# Side-chain swaps in a minibinder against Ribonuclease Z

The target was Ribonuclease Z (Rnz) from Nitrososphaerota.

Target sequence: MQQGEEVVIENKSIKPSEVMGPNIPGKKIGVSGDTRPTKKLEVFFKNCDYLVFDSTYLDELKEKAIQTLHSTAKEAAVFAKNANVSNLILTHFSARYKDEKVLLDEAKTVHNSVIAANDQLKIDIV

Starting binder sequence: MSDLTKELILRLAKAFQSQGYEVIVNENMLIVVGDDGFVFITADAINDEADVERYVDRIERRFRERRR

Modelled complex:
């Protein structure tokens, strides 16, 4: 699936996991796949109103995040702050964590608006 | 993600697109974007065709229940 479009047409639009999808008037929504935080991505997602970002591990396991090309909750929050993201949405939690609250709490030490994504979570946009 | 899961996710995405929603898909989730918000569907929640039908009905109902 090709990237760069907010519309998914068959498998062609699923490529790199990094997607911009500002489909709601006046709101910019970014969706990251499984990734490490990079400066290029910070520019790509700059000024998103909502950003979904990989938060697989706590920062205490940062080396494992690097080795597996994932991010920590702290890294995701630092990324959101640097990219001037309004609302950070954490996703892709390692199964080792029984409660995603620990990841949420870590990210909240850095960024003031953090939400943990789960199945059927609905976010209302004013 | 398995080939079956990919097929089911794409079917779900097309179903929502045909109903006028924009959809964002990546390896971990599908996001259904409506006029007043968006809803997450994790890829691991979709395991068969019954899940596809159930999610279309439930998610569309939740958008119809938005605050107005």
């Amino acid at each position: 699936m090709q990237q760069g479009e907010e519309v998914v047409i068959e498998n062609k639009s699923i490529k790199p996991s990094e997607v911009m999808g500002p489909n709601i008037p006046g709101k910019k929504i970014g969706v990251s796949g499984d990734t490490r935080p990079t400066k290029k991505l910070e520019v790509f997602f700059k000024n998103c109103d909502y950003l979904v970002f990989d938060s697989t591990y706590l920062d205490e396991l940062k080396e494992k995040a690097i080795q597996t090309l994932h991010s920590t909750a702290k890294e995701a929050a630092v990324f959101a702050k640097n990219a001037n993201v309004s609302n950070l949405i954490l996703t892709h939690f390692s199964a080792r964590y029984k409660d995603e609250k620990v990841l949420l709490d870590e990210a909240k030490t850095v960024h003031n608006s953090v939400i943990a994504a789960n199945d059927q979570l609905k976010i209302d946009i004013v | 993600m398995s080939d079956l899961t990919k097929e089911l996710i794409l079917r779900l995405a097309k179903a929502f697109q045909s109903q006028g929603y924009e959809v964002i898909v990546n390896e971990n989730m599908l996001i259904v974007v409506g006029d007043d918000g968006f809803v997450f569907i994790t890829a691991d929640a979709i395991n068969d065709e019954a899940d596809v039908e159930r999610y279309v009905d439930r998610i569309e109902r939740r958008f119809r229940e938005r605050r107005r």

Every structure and outcome below reflects how a prediction model saw the interface, and none was measured in a laboratory.

## F38W and R67K

In the binder's third strand, F38 lay against target I29, Y50, I89, I123 and I125, while loop residue R67 had no steady partner. Swapping them for tryptophan and lysine brought a large predicted loss, so the starting design remained the parent sequence. The variant could not be placed reliably on the target. The larger ring may have fitted poorly, although neither swap was isolated.

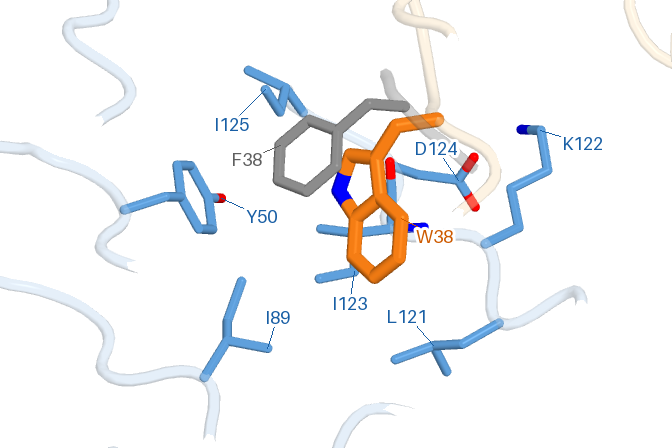
F38W overlaid on the earlier pose near target Y50, I89 and I123, with the old side chain gray, the new one orange and target residues blue. Each close-up shows one of several predicted models, with close polar atoms joined by dashes; some don't hold up in repeat predictions, and the text doesn't count them.

## G37S

G37, in the same strand, only grazed target I24 and I123 to I125. Serine ranked better and was kept. It rested against target K122, which binder F63 no longer touched. Replacing a flexible glycine may also have steadied the strand.

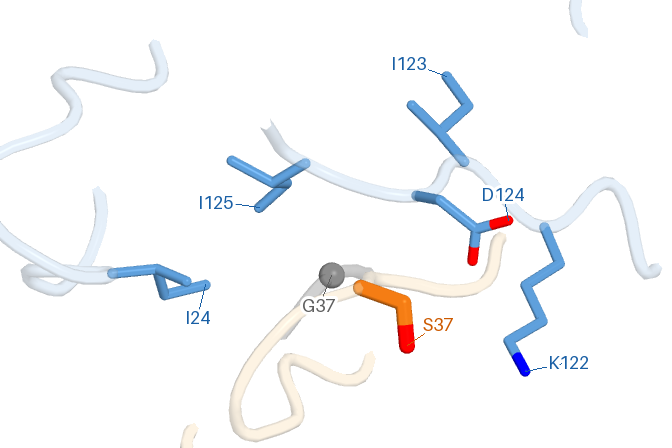
G37S with target I24 and K122 to I125.

## R66P

Loop residue R66 formed a salt bridge with target D124 but sat near the positive target K122. Predicted affinity was higher with proline, which was carried forward. P66 hardly reached K122, but the backbone of binder E65 now hydrogen-bonded to that lysine, and binder R67 met target D124. Relief of charge repulsion or a stiffer tail could explain the gain.

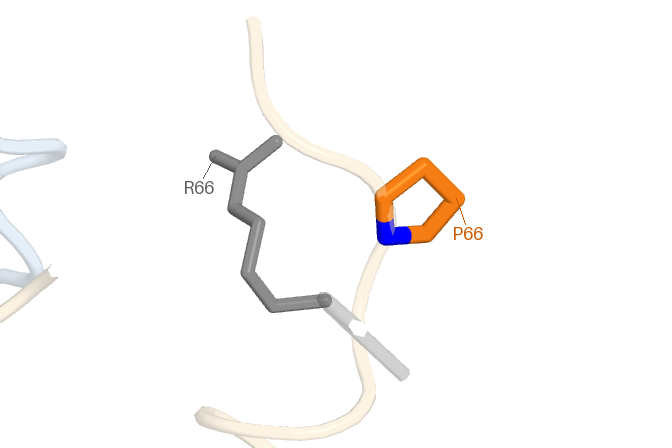
R66P, with the old binder overlaid on the new pose.

## S37V and F40W

S37 touched target K122, while F40, further along the strand, nestled among target V52, I89, A117, L121 and I123. The double swap ranked far worse and was dropped. No dependable binding arrangement emerged. Tryptophan may have overfilled the hydrophobic site, but valine could share the responsibility.

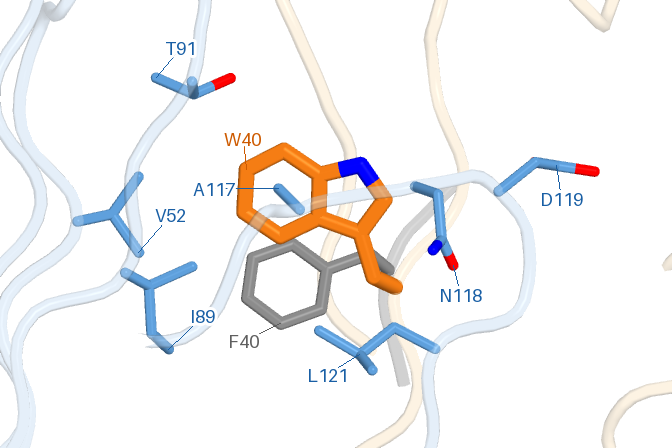
F40W among target V52, I89, A117 and L121.

## T42D

Third-strand T42 hydrogen-bonded to target D119 through both backbone and side chain. Aspartate left the ranking essentially unchanged and was not adopted here. The backbone bond survived without the side-chain bond, suggesting that the hydroxyl mattered little.

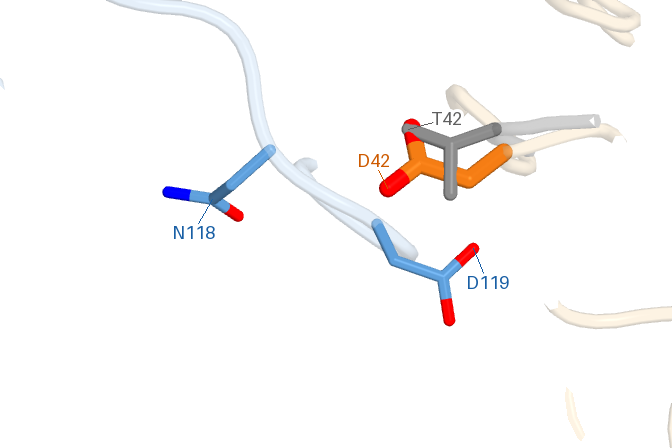
T42D beside target N118 and D119.

## I41L

The adjacent I41 made only glancing contact with target D119. Leucine was inferior by the score, and the parent sequence stood. L41 sat more closely against D119, but binder Y55 lost its hydrogen bonds to target D119 and Q120. The altered branching may have disturbed how the binder's second helix lay against its strand.

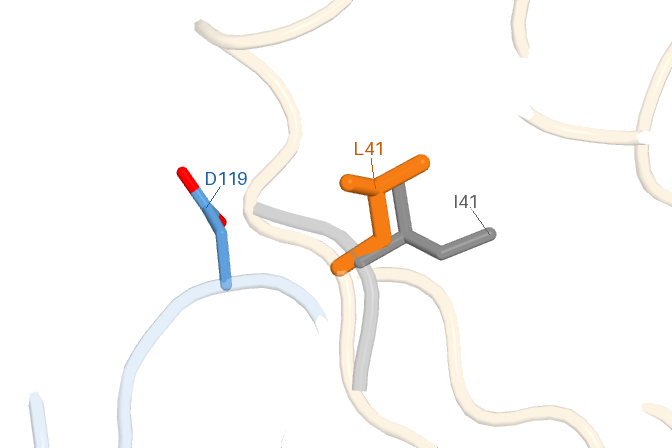
I41L next to target D119.

## I24M and F40H

First-strand I24 touched target V31, and F40 occupied the hydrophobic site around target I89. Together, these swaps lowered predicted affinity and were discarded. M24 reached further, adding target V19, M20, G21 and I29. H40 hydrogen-bonded to target T91 and the N118 backbone but gave up V52, I89 and I123. Burying a polar ring may have cost more than the new contacts returned.

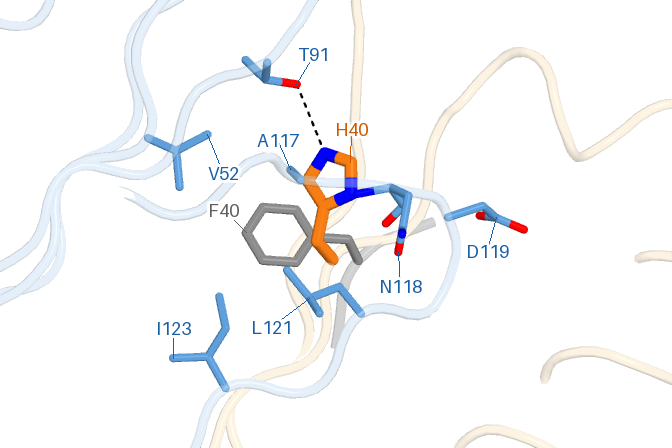
F40H with target V52, T91, A117 and N118.

## N26V

N26, in the first strand, hydrogen-bonded to the backbone of target S32. The valine variant ranked about level with the parent sequence, which was retained. V26 merely brushed target V31, and binder N28 lost its bond to target D34, so these polar contacts appeared dispensable.

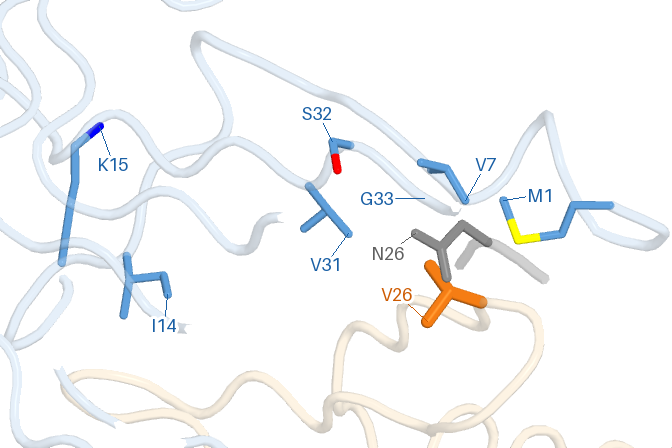
N26V near target V31, S32 and G33.

## F38W and R62V

F38 sat in the hydrophobic patch around target Y50, while R62, in the second helix, hydrogen-bonded to target Q120 and K122. This pair was far inferior by the score and was set aside. The binder shifted: W38 reached target K27 but left I89, and V62 lacked the bond to Q120. Both variants carrying W38 thus fared badly, which suggested excess bulk without separating it from the accompanying swaps.

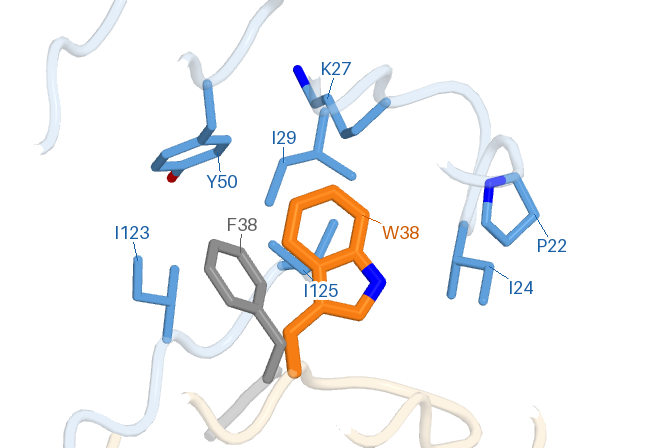
F38W with target K27, I29, Y50 and I125.

## K14R

K14, in the first helix, had no consistent contact with the target. Predicted affinity scarcely moved with arginine, and lysine stayed. R14 found no steady partner either, probably leaving this charge-preserving swap little to alter.

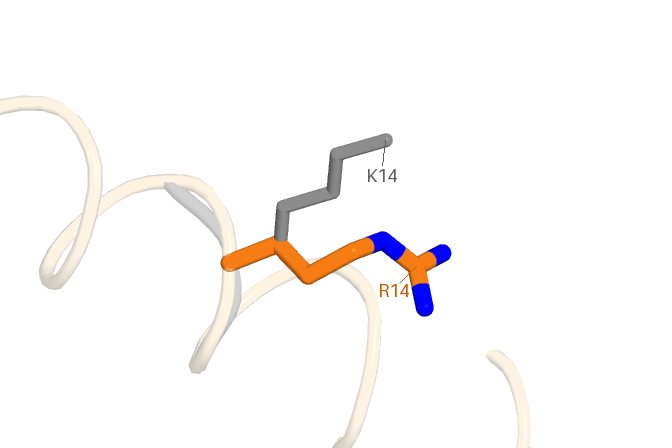
K14R, with the old binder superimposed on the new pose.

## A45K and R58S

Loop residue A45 skimmed target D119, and second-helix R58 leaned on target Q120. A predicted gain followed, and both swaps entered the parent sequence. K45 lay against D119, while S58 hydrogen-bonded to Q120 in place of binder Y55, and binder I59 also met Q120. Lysine plausibly suited its acidic neighbour and serine may have let the helix settle closer, but their contributions were not separated.

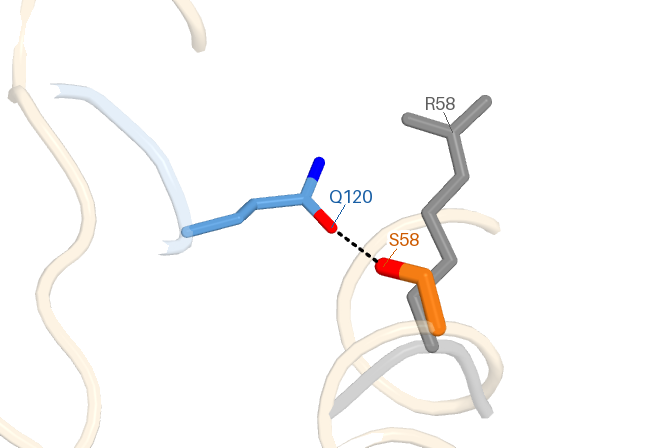
R58S beside target Q120.

## F40I and T42D

F40 still spanned the site lined by target V52, I89 and L121, and T42 bonded to target D119. The combined variant was superior by the score and became the parent sequence. I40 retained contact with I89 and the backbone bonds to target Q120 and L121, while D42 kept its backbone bond to D119.

The sparser contacts did not explain the gain. T42D had been neutral in an earlier parent sequence, which pointed tentatively to isoleucine, a compact, nonpolar residue that favors strands.

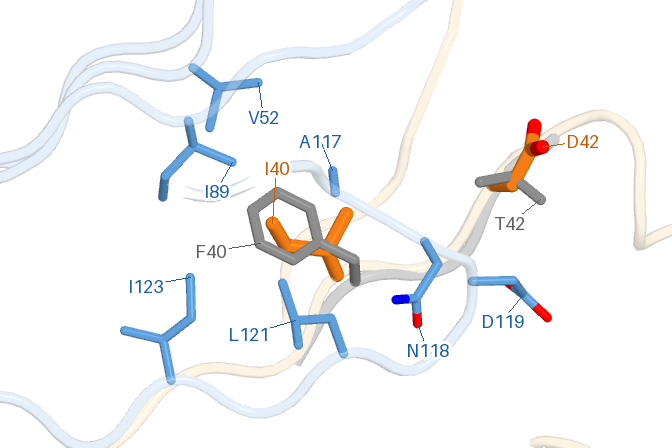
F40I and T42D with target I89, D119 and L121.

## I41L in the updated parent sequence

Now flanked by I40 and D42, binder I41 lightly touched target D119 and Q120. Leucine caused a large predicted loss and was again rejected. It gained closer contact with Q120, but binder Y55 no longer rested against D119. Both leucine variants therefore disturbed Y55, suggesting that isoleucine helped to position it.

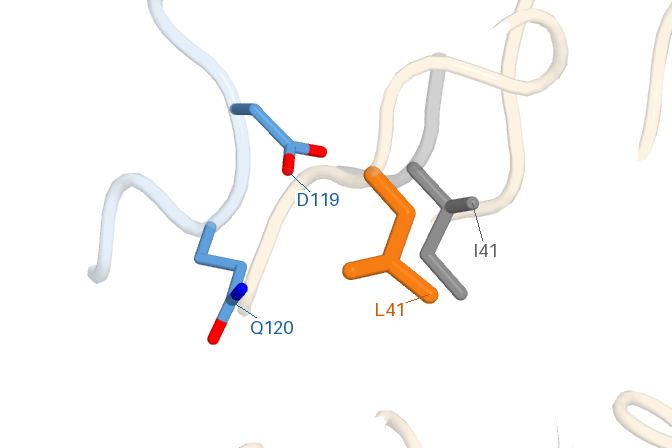
I41L with target D119 and Q120.

## Y55F

Y55, in the second helix, lay across target D119 and Q120 and hydrogen-bonded to D119. With phenylalanine, predicted affinity was far lower, so tyrosine remained. F55 held only the Q120 contact, and binder E27 lost its bond to the target D34 backbone. Since the swap removed just a hydroxyl, that group probably anchored the ring at D119.

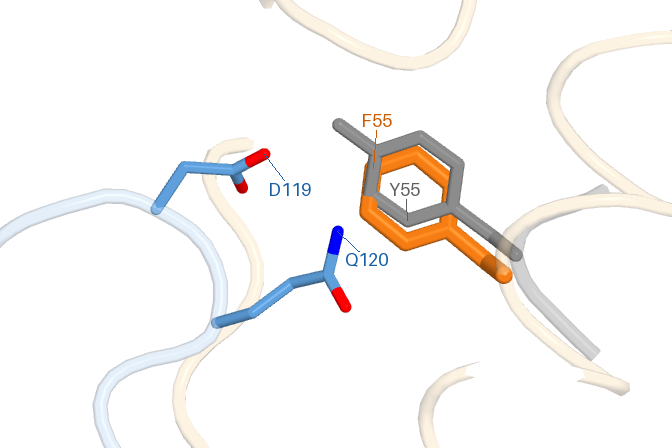
Y55F beside target D119 and Q120.

## D36F and V39Y

Loop residue D36 paired its backbone with that of target I125, and third-strand V39 touched target Q120 and K122. The variant ranked far worse and was not kept. F36 preserved the pairing, but Y39 lost Q120, and the backbones of binder R62 and E65 released target K122. Tyrosine may have crowded this region, though a penalty from phenylalanine was also possible.

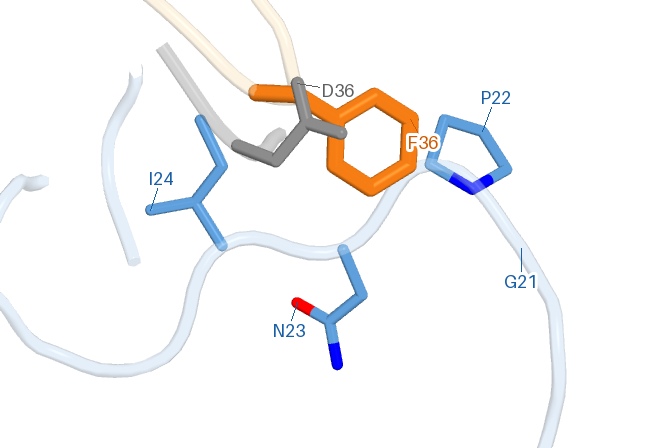
D36F near target G21 to I24.

## R62L

R62 lay along target Q120 and bonded to its backbone, while its own backbone bonded to target K122. Leucine produced a predicted loss, leaving the parent sequence in place. L62 kept the other local contacts, but its hydrocarbon side chain could not hydrogen-bond to Q120, a likely cause. Binder N26 and E27 also lost their bonds to the target backbone.

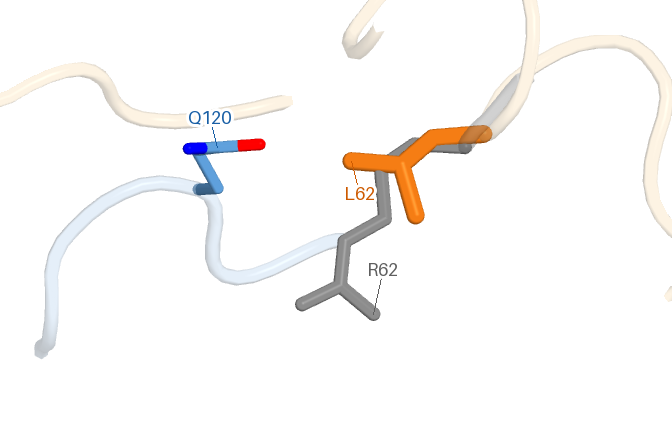
R62L next to target Q120.

## The final design and what the predictions favor

The best design carried G37S, F40I, T42D, A45K, R58S and R66P. It ranked far better than the start, and its interface was predicted with confidence.

Final binder sequence: MSDLTKELILRLAKAFQSQGYEVIVNENMLIVVGDDSFVIIDADKINDEADVERYVDSIERRFREPRR

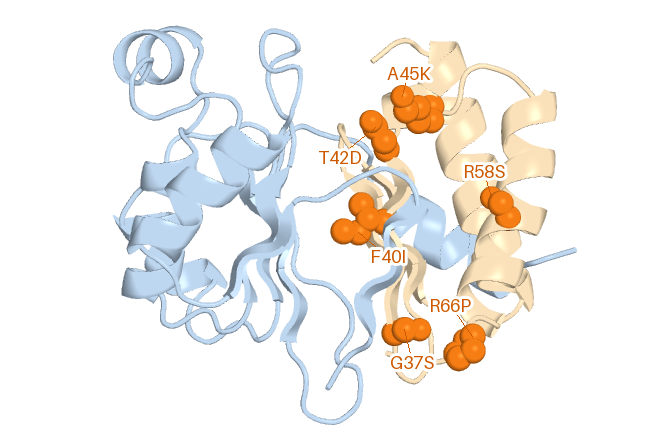
The final complex, with the target pale blue, the binder pale orange and side chains that differ from the start as orange spheres.

The predictions favor a binder whose backbone, from positions 36 to 42, hydrogen-bonds along target D119 to I125. Hydrophobic side chains of moderate size suited the adjoining target surface: phenylalanine at binder position 38 and isoleucine at 40, supported by binder I24, M29 and I31 around target V31. The preferred strand also held serine at 37, valine at 39 and isoleucine at 41, whereas 42 accepted threonine or aspartate.

Around target D119, Q120 and K122, the predictions favor hydrogen-bonding side chains, most clearly tyrosine at binder position 55 and arginine at 62. They also favor binder K45 and S58 as a pair, and proline over arginine at 66. They disfavor leucine at 41 and the removal of polar groups at 55 or 62. On the weaker evidence of paired swaps, they also argue against tryptophan at 38 or 40, histidine at 40, and aromatic residues at 36 and 39 together.